# Binder variants against ubiquitin-like protein 5

This site on ubiquitin-like protein 5 posed a problem of mixed chemistry: exposed aliphatic and aromatic side chains lay among lysines, many of them on loops. A binder had to cover the greasy patches while leaving the charges paired or open to water. The starting design was a helical minibinder of 92 residues.

Target sequence: MTEVVCNGHLGKRVCVKCNTDDTIGDLKKLIAAQTGTRWNKIVLKKGYRIFKNHVSLGDCEIHNSMNLELYYQQIPFFCHLTPHTV

Starting binder sequence: SRLRRLLVENANDFRELVRELRAEGGSDEDIGVYANGFKHVFAEILRKQAPNMGADEAKALLRKIFERELGSVLSQQQIQWFIDESVRVYMQ

Backbone model:
Amino acid sequence: MTEVVCNGHLGKRVCVKCNTDDTIGDLKKLIAAQTGTRWNKIVLKKGYRIFKNHVSLGDCEIHNSMNLELYYQQIPFFCHLTPHTV
Amino acid sequence: SRLRRLLVENANDFRELVRELRAEGGSDEDIGVYANGFKHVFAEILRKQAPNMGADEAKALLRKIFERELGSVLSQQQIQWFIDESVRVYMQ
Repeated sequence: MTEVVCNGHLGKRVCVKCNTDDTIGDLKKLIAAQTGTRWNKIVLKKGYRIFKNHVSLGDCEIHNSMNLELYYQQIPFFCHLTPHTV
Repeated sequence: SRLRRLLVENANDFRELVRELRAEGGSDEDIGVYANGFKHVFAEILRKQAPNMGADEAKALLRKIFERELGSVLSQQQIQWFIDESVRVYMQ
């Protein structure tokens, strides 16, 4: 049993209990359930590392009480840039 | 240098992530989610490794690296967005 603390924008915190066998995608789904957001819009970061959805918490070496940075996509700039290069 | 190595390594990581996402049928929206996260990585590298670099110098450095490392997977306008956003976050 691992408890992970995710620090969101403006200092908001989400505390999630999960297993080391869970994936980053599973963690995002737990965060989404608590925050009312869409899991596929969440990015988790620690230092210079961006965590990929399919990797387990154990493989990422995410341990109990670890703090992760939480970012939400707010503007789909890539969608706009690709179709019309504004 | 450590600054340039970290920037190149993380740009390479993002390039490979884009390739993986597209191979799995991912859209530019999916790529944009990760790009929004990676701008904070590049900003953190600049803050820690080059805390006195001005915005114009930082943009020139990121442009050189991003054009070389990401040009095969991103458009020029996507690269410009990435440069501008990373430096904006760095200057906060």

All structures and binding outcomes here were computational estimates, and none was measured. Each candidate was made from, and compared with, the parent sequence, meaning the best design up to that point. Swaps always refer to binder positions.

## 1. I31V and V33L

On helix 2, binder I31 rested against target F78, and binder V33 against target K41 and Q73. Together, I31V and V33L were predicted to weaken binding greatly. No reliable complex emerged, so the effects of shortening one side chain and enlarging the other could not be separated.

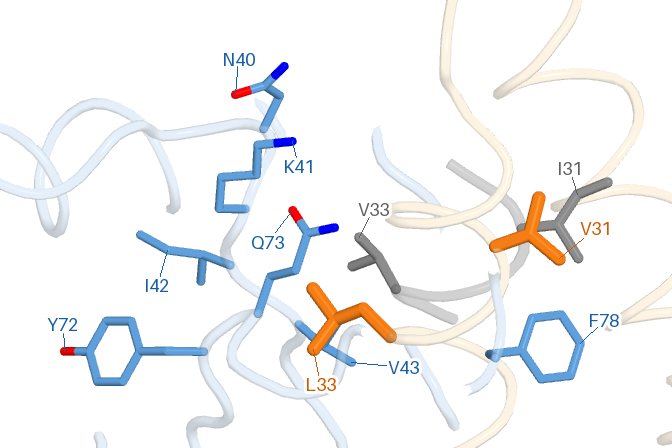
I31V and V33L near target K41, Q73 and F78, with old side chains gray, new ones orange and target residues blue. Only one of the repeated predictions is pictured each time, with dashes for its possible hydrogen bonds; the text follows the consensus of the predictions, so the two can differ.

## 2. L6D and N10I

Both swaps lay on helix 1, where binder L6 leaned on target Y48 and binder N10 only grazed it. Their computed effect on binding was strongly unfavorable, and the binder's placement became uncertain. A short aspartate may have covered the ring poorly, though neither swap was tested alone.

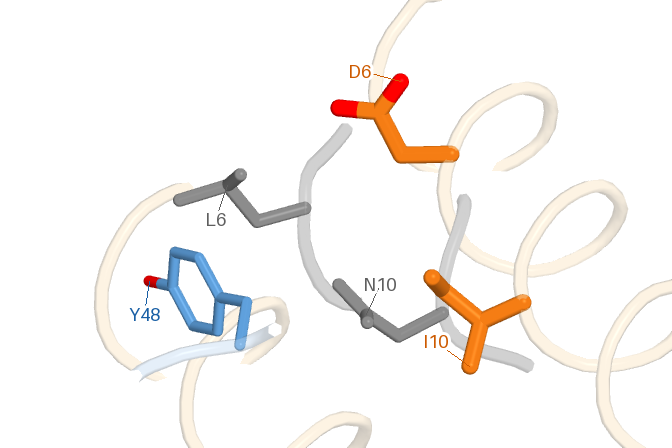
L6D and N10I beside target Y48.

## 3. I31L, V33I and F38L

Along helix 2, binder I31 met target F78, binder V33 met target K41 and Q73, and binder F38 met target I50. Under these three swaps, predicted affinity fell steeply, with no dependable binding geometry. All three kept a hydrophobic side chain, which suggested that shape mattered as well as greasiness.

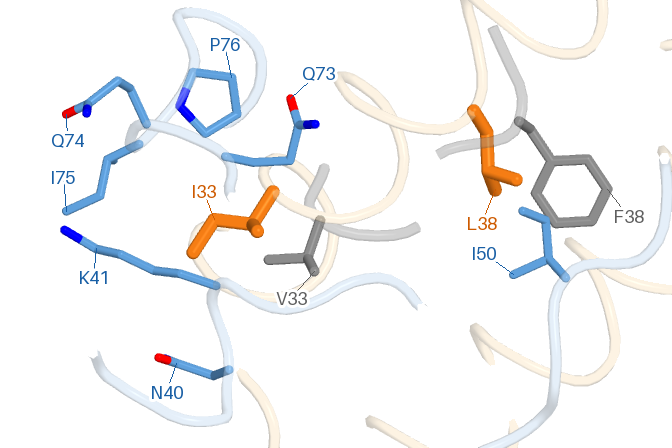
V33I and F38L with target K41, I50 and Q73.

## 4. Q49W

Binder Q49, on helix 2, lay at the fringe of target Y48. Tryptophan here was predicted to weaken binding severely. The complex was too uncertain to interpret, but the bulky indole may have crowded the target's tyrosine loop.

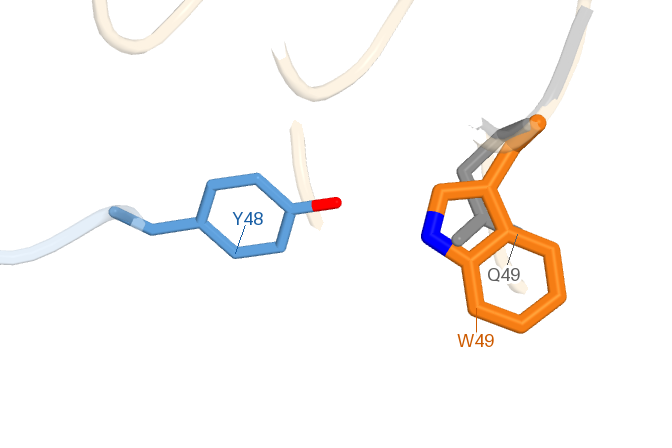
Q49W near target Y48, laid onto the parent's pose.

## 5. F38L

This candidate changed only binder F38, whose ring lay against target I50. The modelled effect on binding was highly unfavorable, and no convincing arrangement remained. Leucine probably lacked the ring's reach and flat face, a loss that could by itself have accounted for candidate 3.

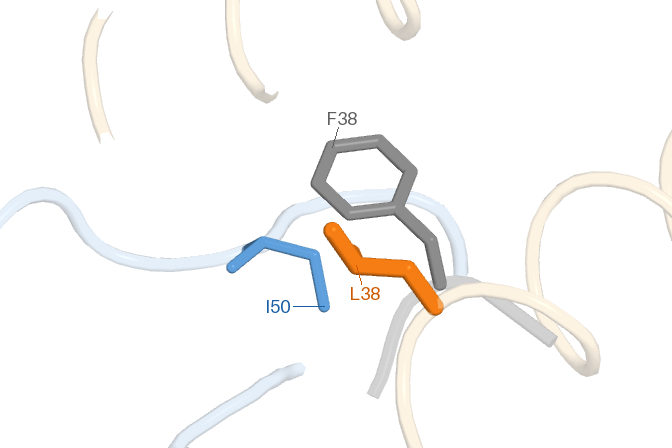
F38L next to target I50.

## 6. E20D

Binder E20, on helix 1, formed a salt bridge with target K52. With aspartate in its place, expected affinity held about steady, and the parent sequence was retained. The shorter acid made no lasting target contact, so this bridge apparently contributed little, as is common for ion pairs exposed to water.

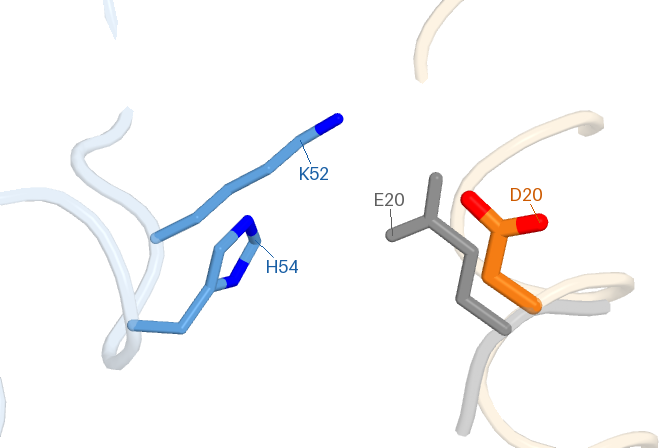
E20D with target K52 and H54.

## 7. L6D and V41E

Binder L6 touched target Y48, while binder V41, on helix 2, nestled among target K45, Y48 and I50. The two acids were predicted to weaken binding sharply. No trustworthy pose resulted. Burying a carboxylate in the valine's place was plausibly costly, although L6D may have shared the blame.

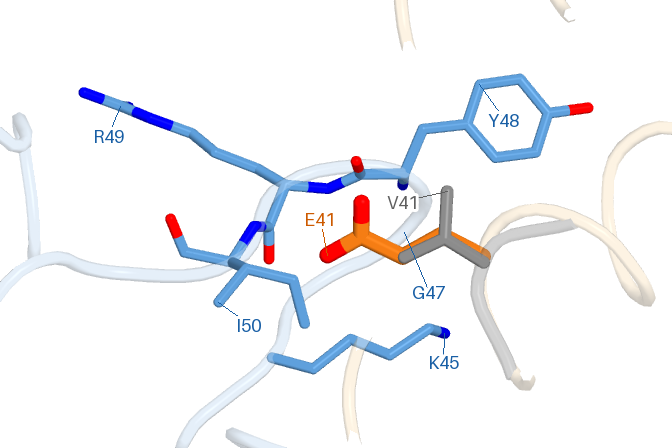
V41E among target K45, Y48 and I50, laid onto the parent's pose.

## 8. D28Y, V33H and Q78S

Binder D28 on helix 2 and Q78 on helix 4 both contacted target F78, and binder V33 adjoined target K41 and Q73. The calculated effect of the three swaps on binding was unfavorable. With the docking left uncertain, no particular contact explained the decline.

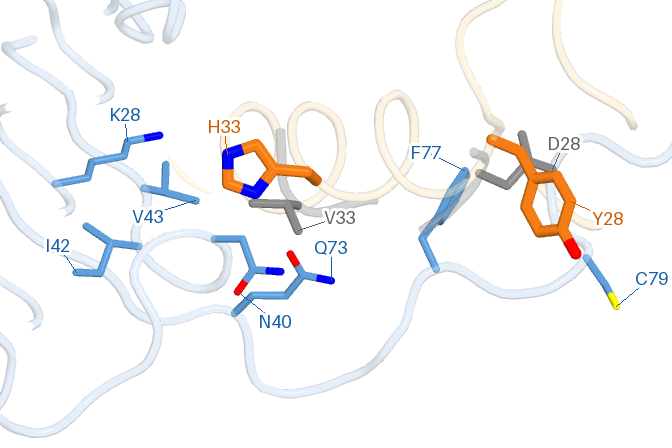
D28Y and V33H near target N40, Q73, F77 and C79.

## 9. F38M, E44W and Q78F

Binder F38 touched target I50, and binder Q78 touched target F78. Binder E44, on helix 2, paired with target K45 and lay against target G47 and Y48. Under these swaps, modelled affinity dropped a long way and the binder found no settled position. Losing the ring at 38 or the charge at 44 could each have contributed.

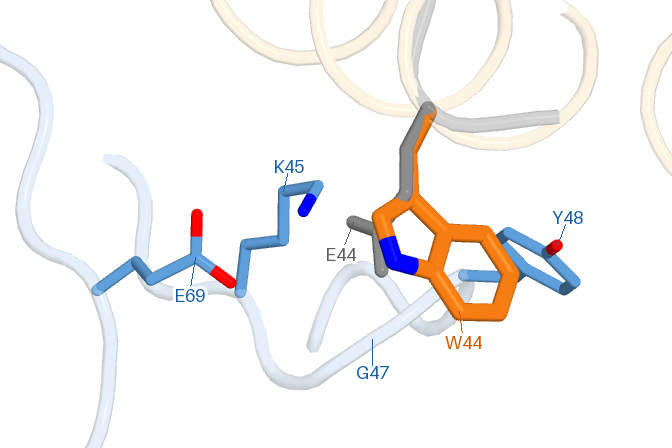
E44W near target K45, Y48 and E69, laid onto the parent's pose.

## 10. G37F

Binder G37, midway along helix 2, just brushed target V43, K45 and I50. Phenylalanine was predicted to make binding much weaker, and gave no credible complex. Glycine probably let the helix approach the target closely, leaving too little room for a ring.

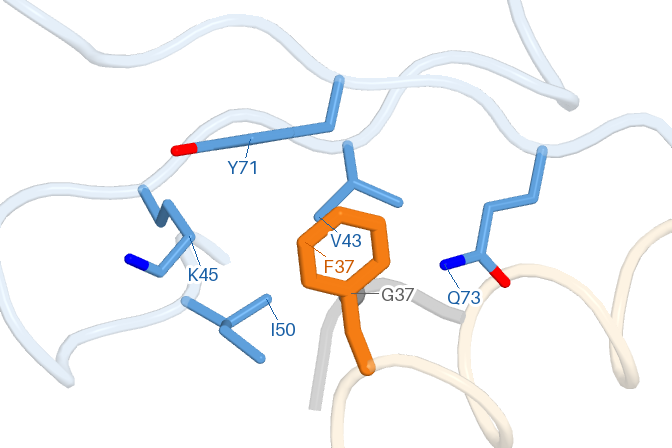
G37F facing target V43, K45 and I50.

## 11. F38Y

This swap added a hydroxyl to binder F38, the ring covering target I50. Its predicted effect on binding was strongly favorable, and the candidate became the parent sequence. Binder Y38 still lay on target I50, so the contacts alone did not explain the gain. The hydroxyl may have suited the polar surroundings while the ring preserved the packing.

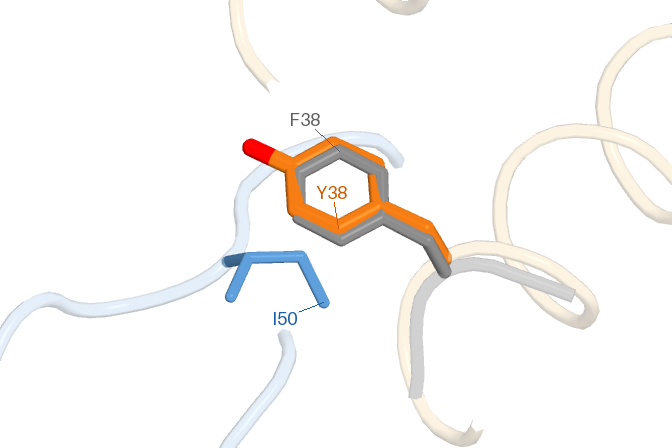
F38Y next to target I50.

## 12. L6E and E44D

Binder L6 and E44 both touched target Y48, and the latter also bridged to target K45 near the like charge of target E69. Under L6E and E44D, computed affinity rose, and both were carried forward.

Binder E6 stayed against target Y48 and added a hydrogen bond to it. Binder D44 kept the salt bridge, still near target E69, but withdrew from target G47 and Y48. Binder Y34 also gained a hydrogen bond to the backbone of target N53. The new bonds may have helped, though neither swap was isolated.

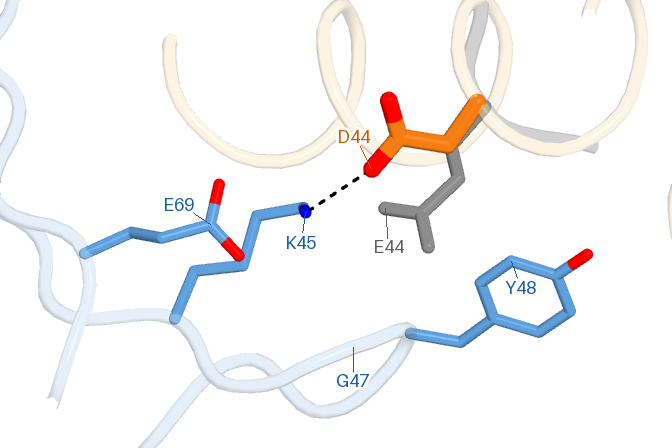
E44D with target K45, G47, Y48 and E69.

## 13. D28E, N36I and F82L

Binder D28 now only skimmed target F78 and C79. Binder N36, on helix 2, touched target Q73 and hydrogen-bonded to the backbone of target Y72, while binder F82, on helix 4, had no regular partner. The swaps were predicted to leave binding essentially unchanged and were not kept. Binder I36 settled against target V43, Q73 and I75, perhaps offsetting the lost hydrogen bond with nonpolar contact.

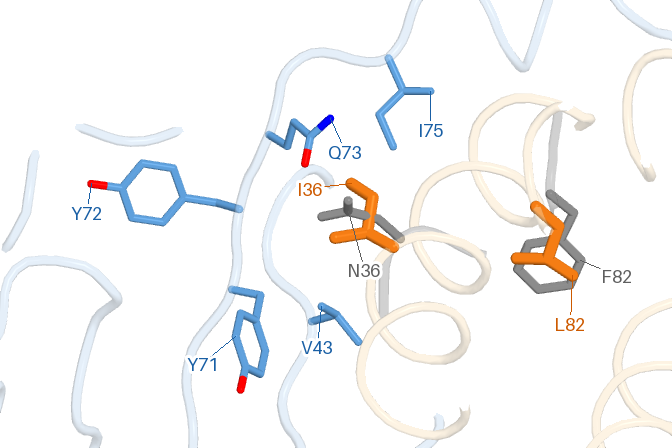
N36I and F82L with target V43, Y72, Q73 and I75.

## 14. E20I and D28L

Binder E20 paired with target K52, and binder D28 sat at the edge of target F78 and C79. The expected effect of these swaps on binding was very unfavorable, and no pose could be assigned with confidence. Since candidate 6 had tolerated losing the bridge, making two acidic positions greasy seemed the likelier cause.

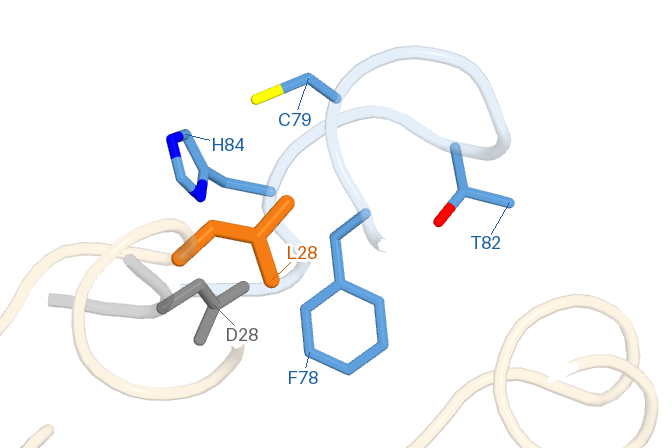
D28L near target F78 and C79.

## 15. H40V and R88E

Binder H40, on helix 2, lay against target K45 and Y71, while binder R88, on helix 4, scarcely reached target I75. Under this pair, predicted affinity went far down. Binder V40 kept both neighbors, and binder E88 had no steady partner. Elsewhere, the binder lost its salt bridge to target K52 and its hydrogen bond to the backbone of target N53, suggesting a shift in seating.

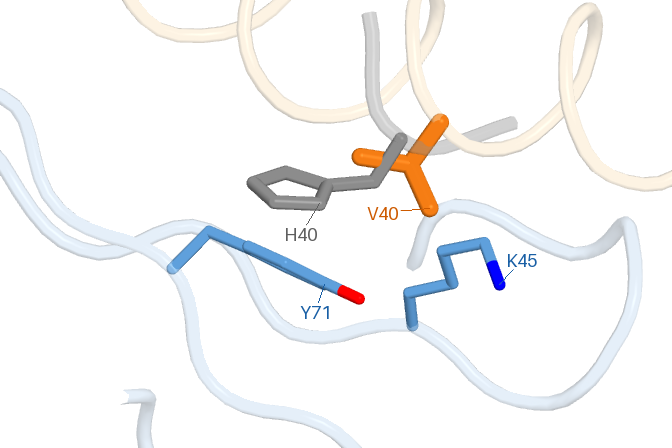
H40V beside target K45 and Y71.

## 16. E24L and I45M

Binder E24, on helix 1, made glancing contact with target H54, and binder I45, on helix 2, pressed on target Y48. These swaps were predicted to weaken binding. Binder L24 made no stable contact. Binder M45 still met target Y48, but binder E6 lost its hold on that ring, possibly because the longer methionine disturbed the local fit.

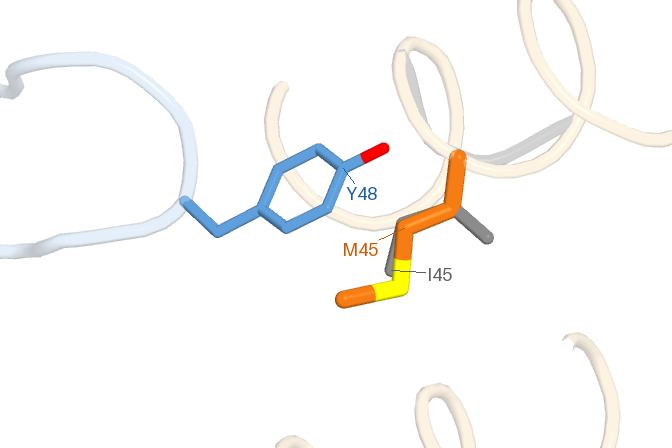
I45M beside target Y48.

## 17. Y34W

Binder Y34, on helix 2, lay across target I50 and K52 and hydrogen-bonded to the backbone of target N53. Tryptophan's computed effect on binding was strongly unfavorable, leaving the complex poorly defined. This parent sequence may not have accommodated the larger ring or the missing hydroxyl.

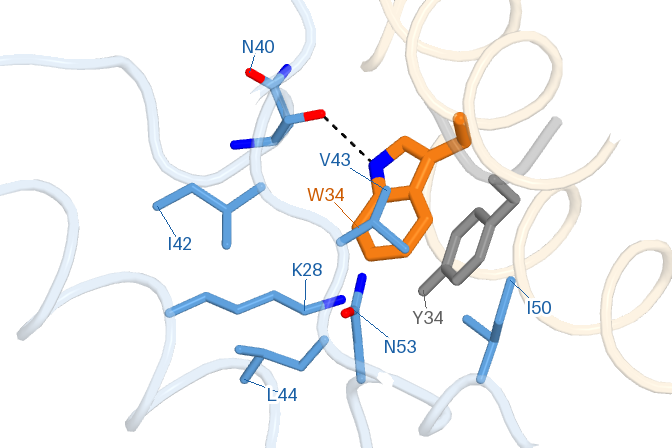
Y34W among target V43, I50 and N53.

## 18. E6L, Y34W and K48D

Binder E6 hydrogen-bonded to target Y48, which binder K48 on helix 2 only grazed, and binder Y34 engaged target I50, K52 and N53. Under the three swaps, modelled affinity went up, giving a new parent sequence.

Binder L6 again rested on target Y48, and binder D48 now supplied a hydrogen bond to it. Binder W34 spread over target V43, I50, K52 and N53, while binder D13 replaced E20 as the salt-bridge partner of target K52. The contrast with candidate 17 suggested that tryptophan's fit depended on one or both accompanying swaps.

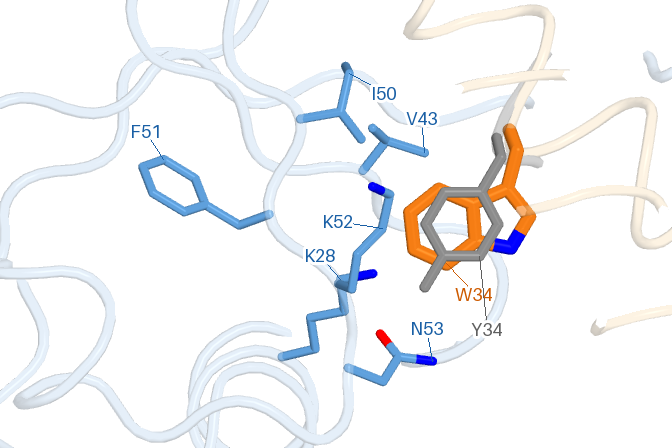
Y34W among target V43, I50, K52 and N53.

## 19. N10Q

Binder N10 made only marginal contact with target Y48. Lengthening it to glutamine was predicted to leave binding about the same, so the parent sequence stood. Binder Q10 reached the ring, but binder D28 lost contact with target C79, and the two changes may have balanced.

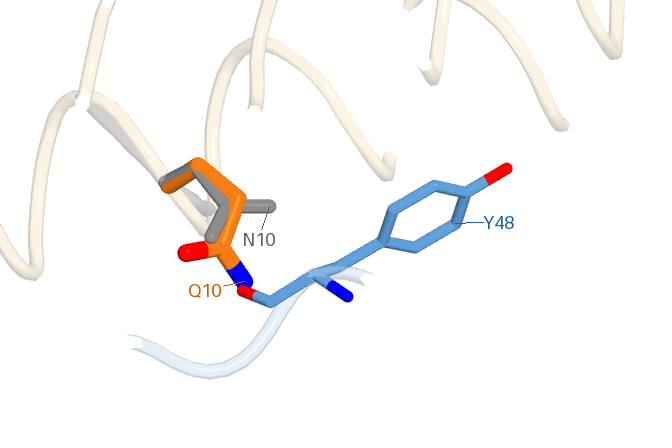
N10Q beside target Y48.

## The final design and what the target favored

Candidate 18 was the best overall, with far better predicted binding than the start. It carried Y34W, F38Y, E44D and K48D, with binder position 6 restored to leucine.

Final binder sequence: SRLRRLLVENANDFRELVRELRAEGGSDEDIGVWANGYKHVFADILRDQAPNMGADEAKALLRKIFERELGSVLSQQQIQWFIDESVRVYMQ

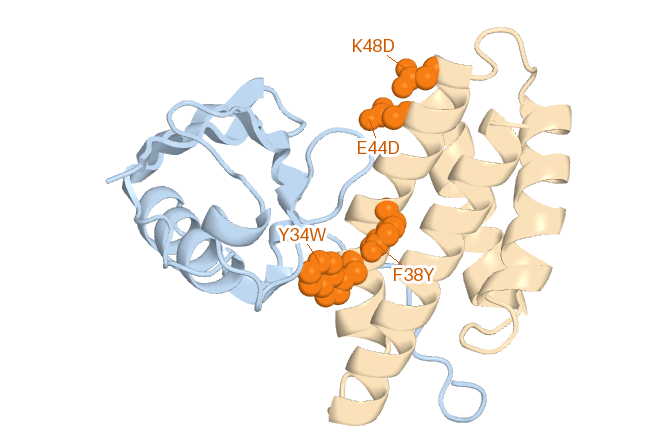
The whole final complex, with the target pale blue, the binder pale orange and side chains that differ from the start as orange spheres.

The predictions favored an interface built on binder helix 2, with W34, Y38 and V41 covering target I50. Binder position 38 preferred an aromatic ring, especially tyrosine, which in the final model also hydrogen-bonded to target K52. Tryptophan suited binder position 34 only alongside other swaps. Target Y48 was best served by nonpolar binder L6 and I45 plus a hydrogen-bond partner such as binder D48. Binder I31, A35, L74 and W81 gave target F78 hydrophobic cover, and the binder acids D13, E29 and D44 paired with target K52, K41 and K45, respectively.

The predictions argued against bulky rings at binder positions 37 and 49 and against leucine at 38. Less certainly, because those swaps came in groups, they also disfavored charge at binder position 41, reshaping at 31, 33 and 40, and greasy replacements for the acids at 20, 28 and 44.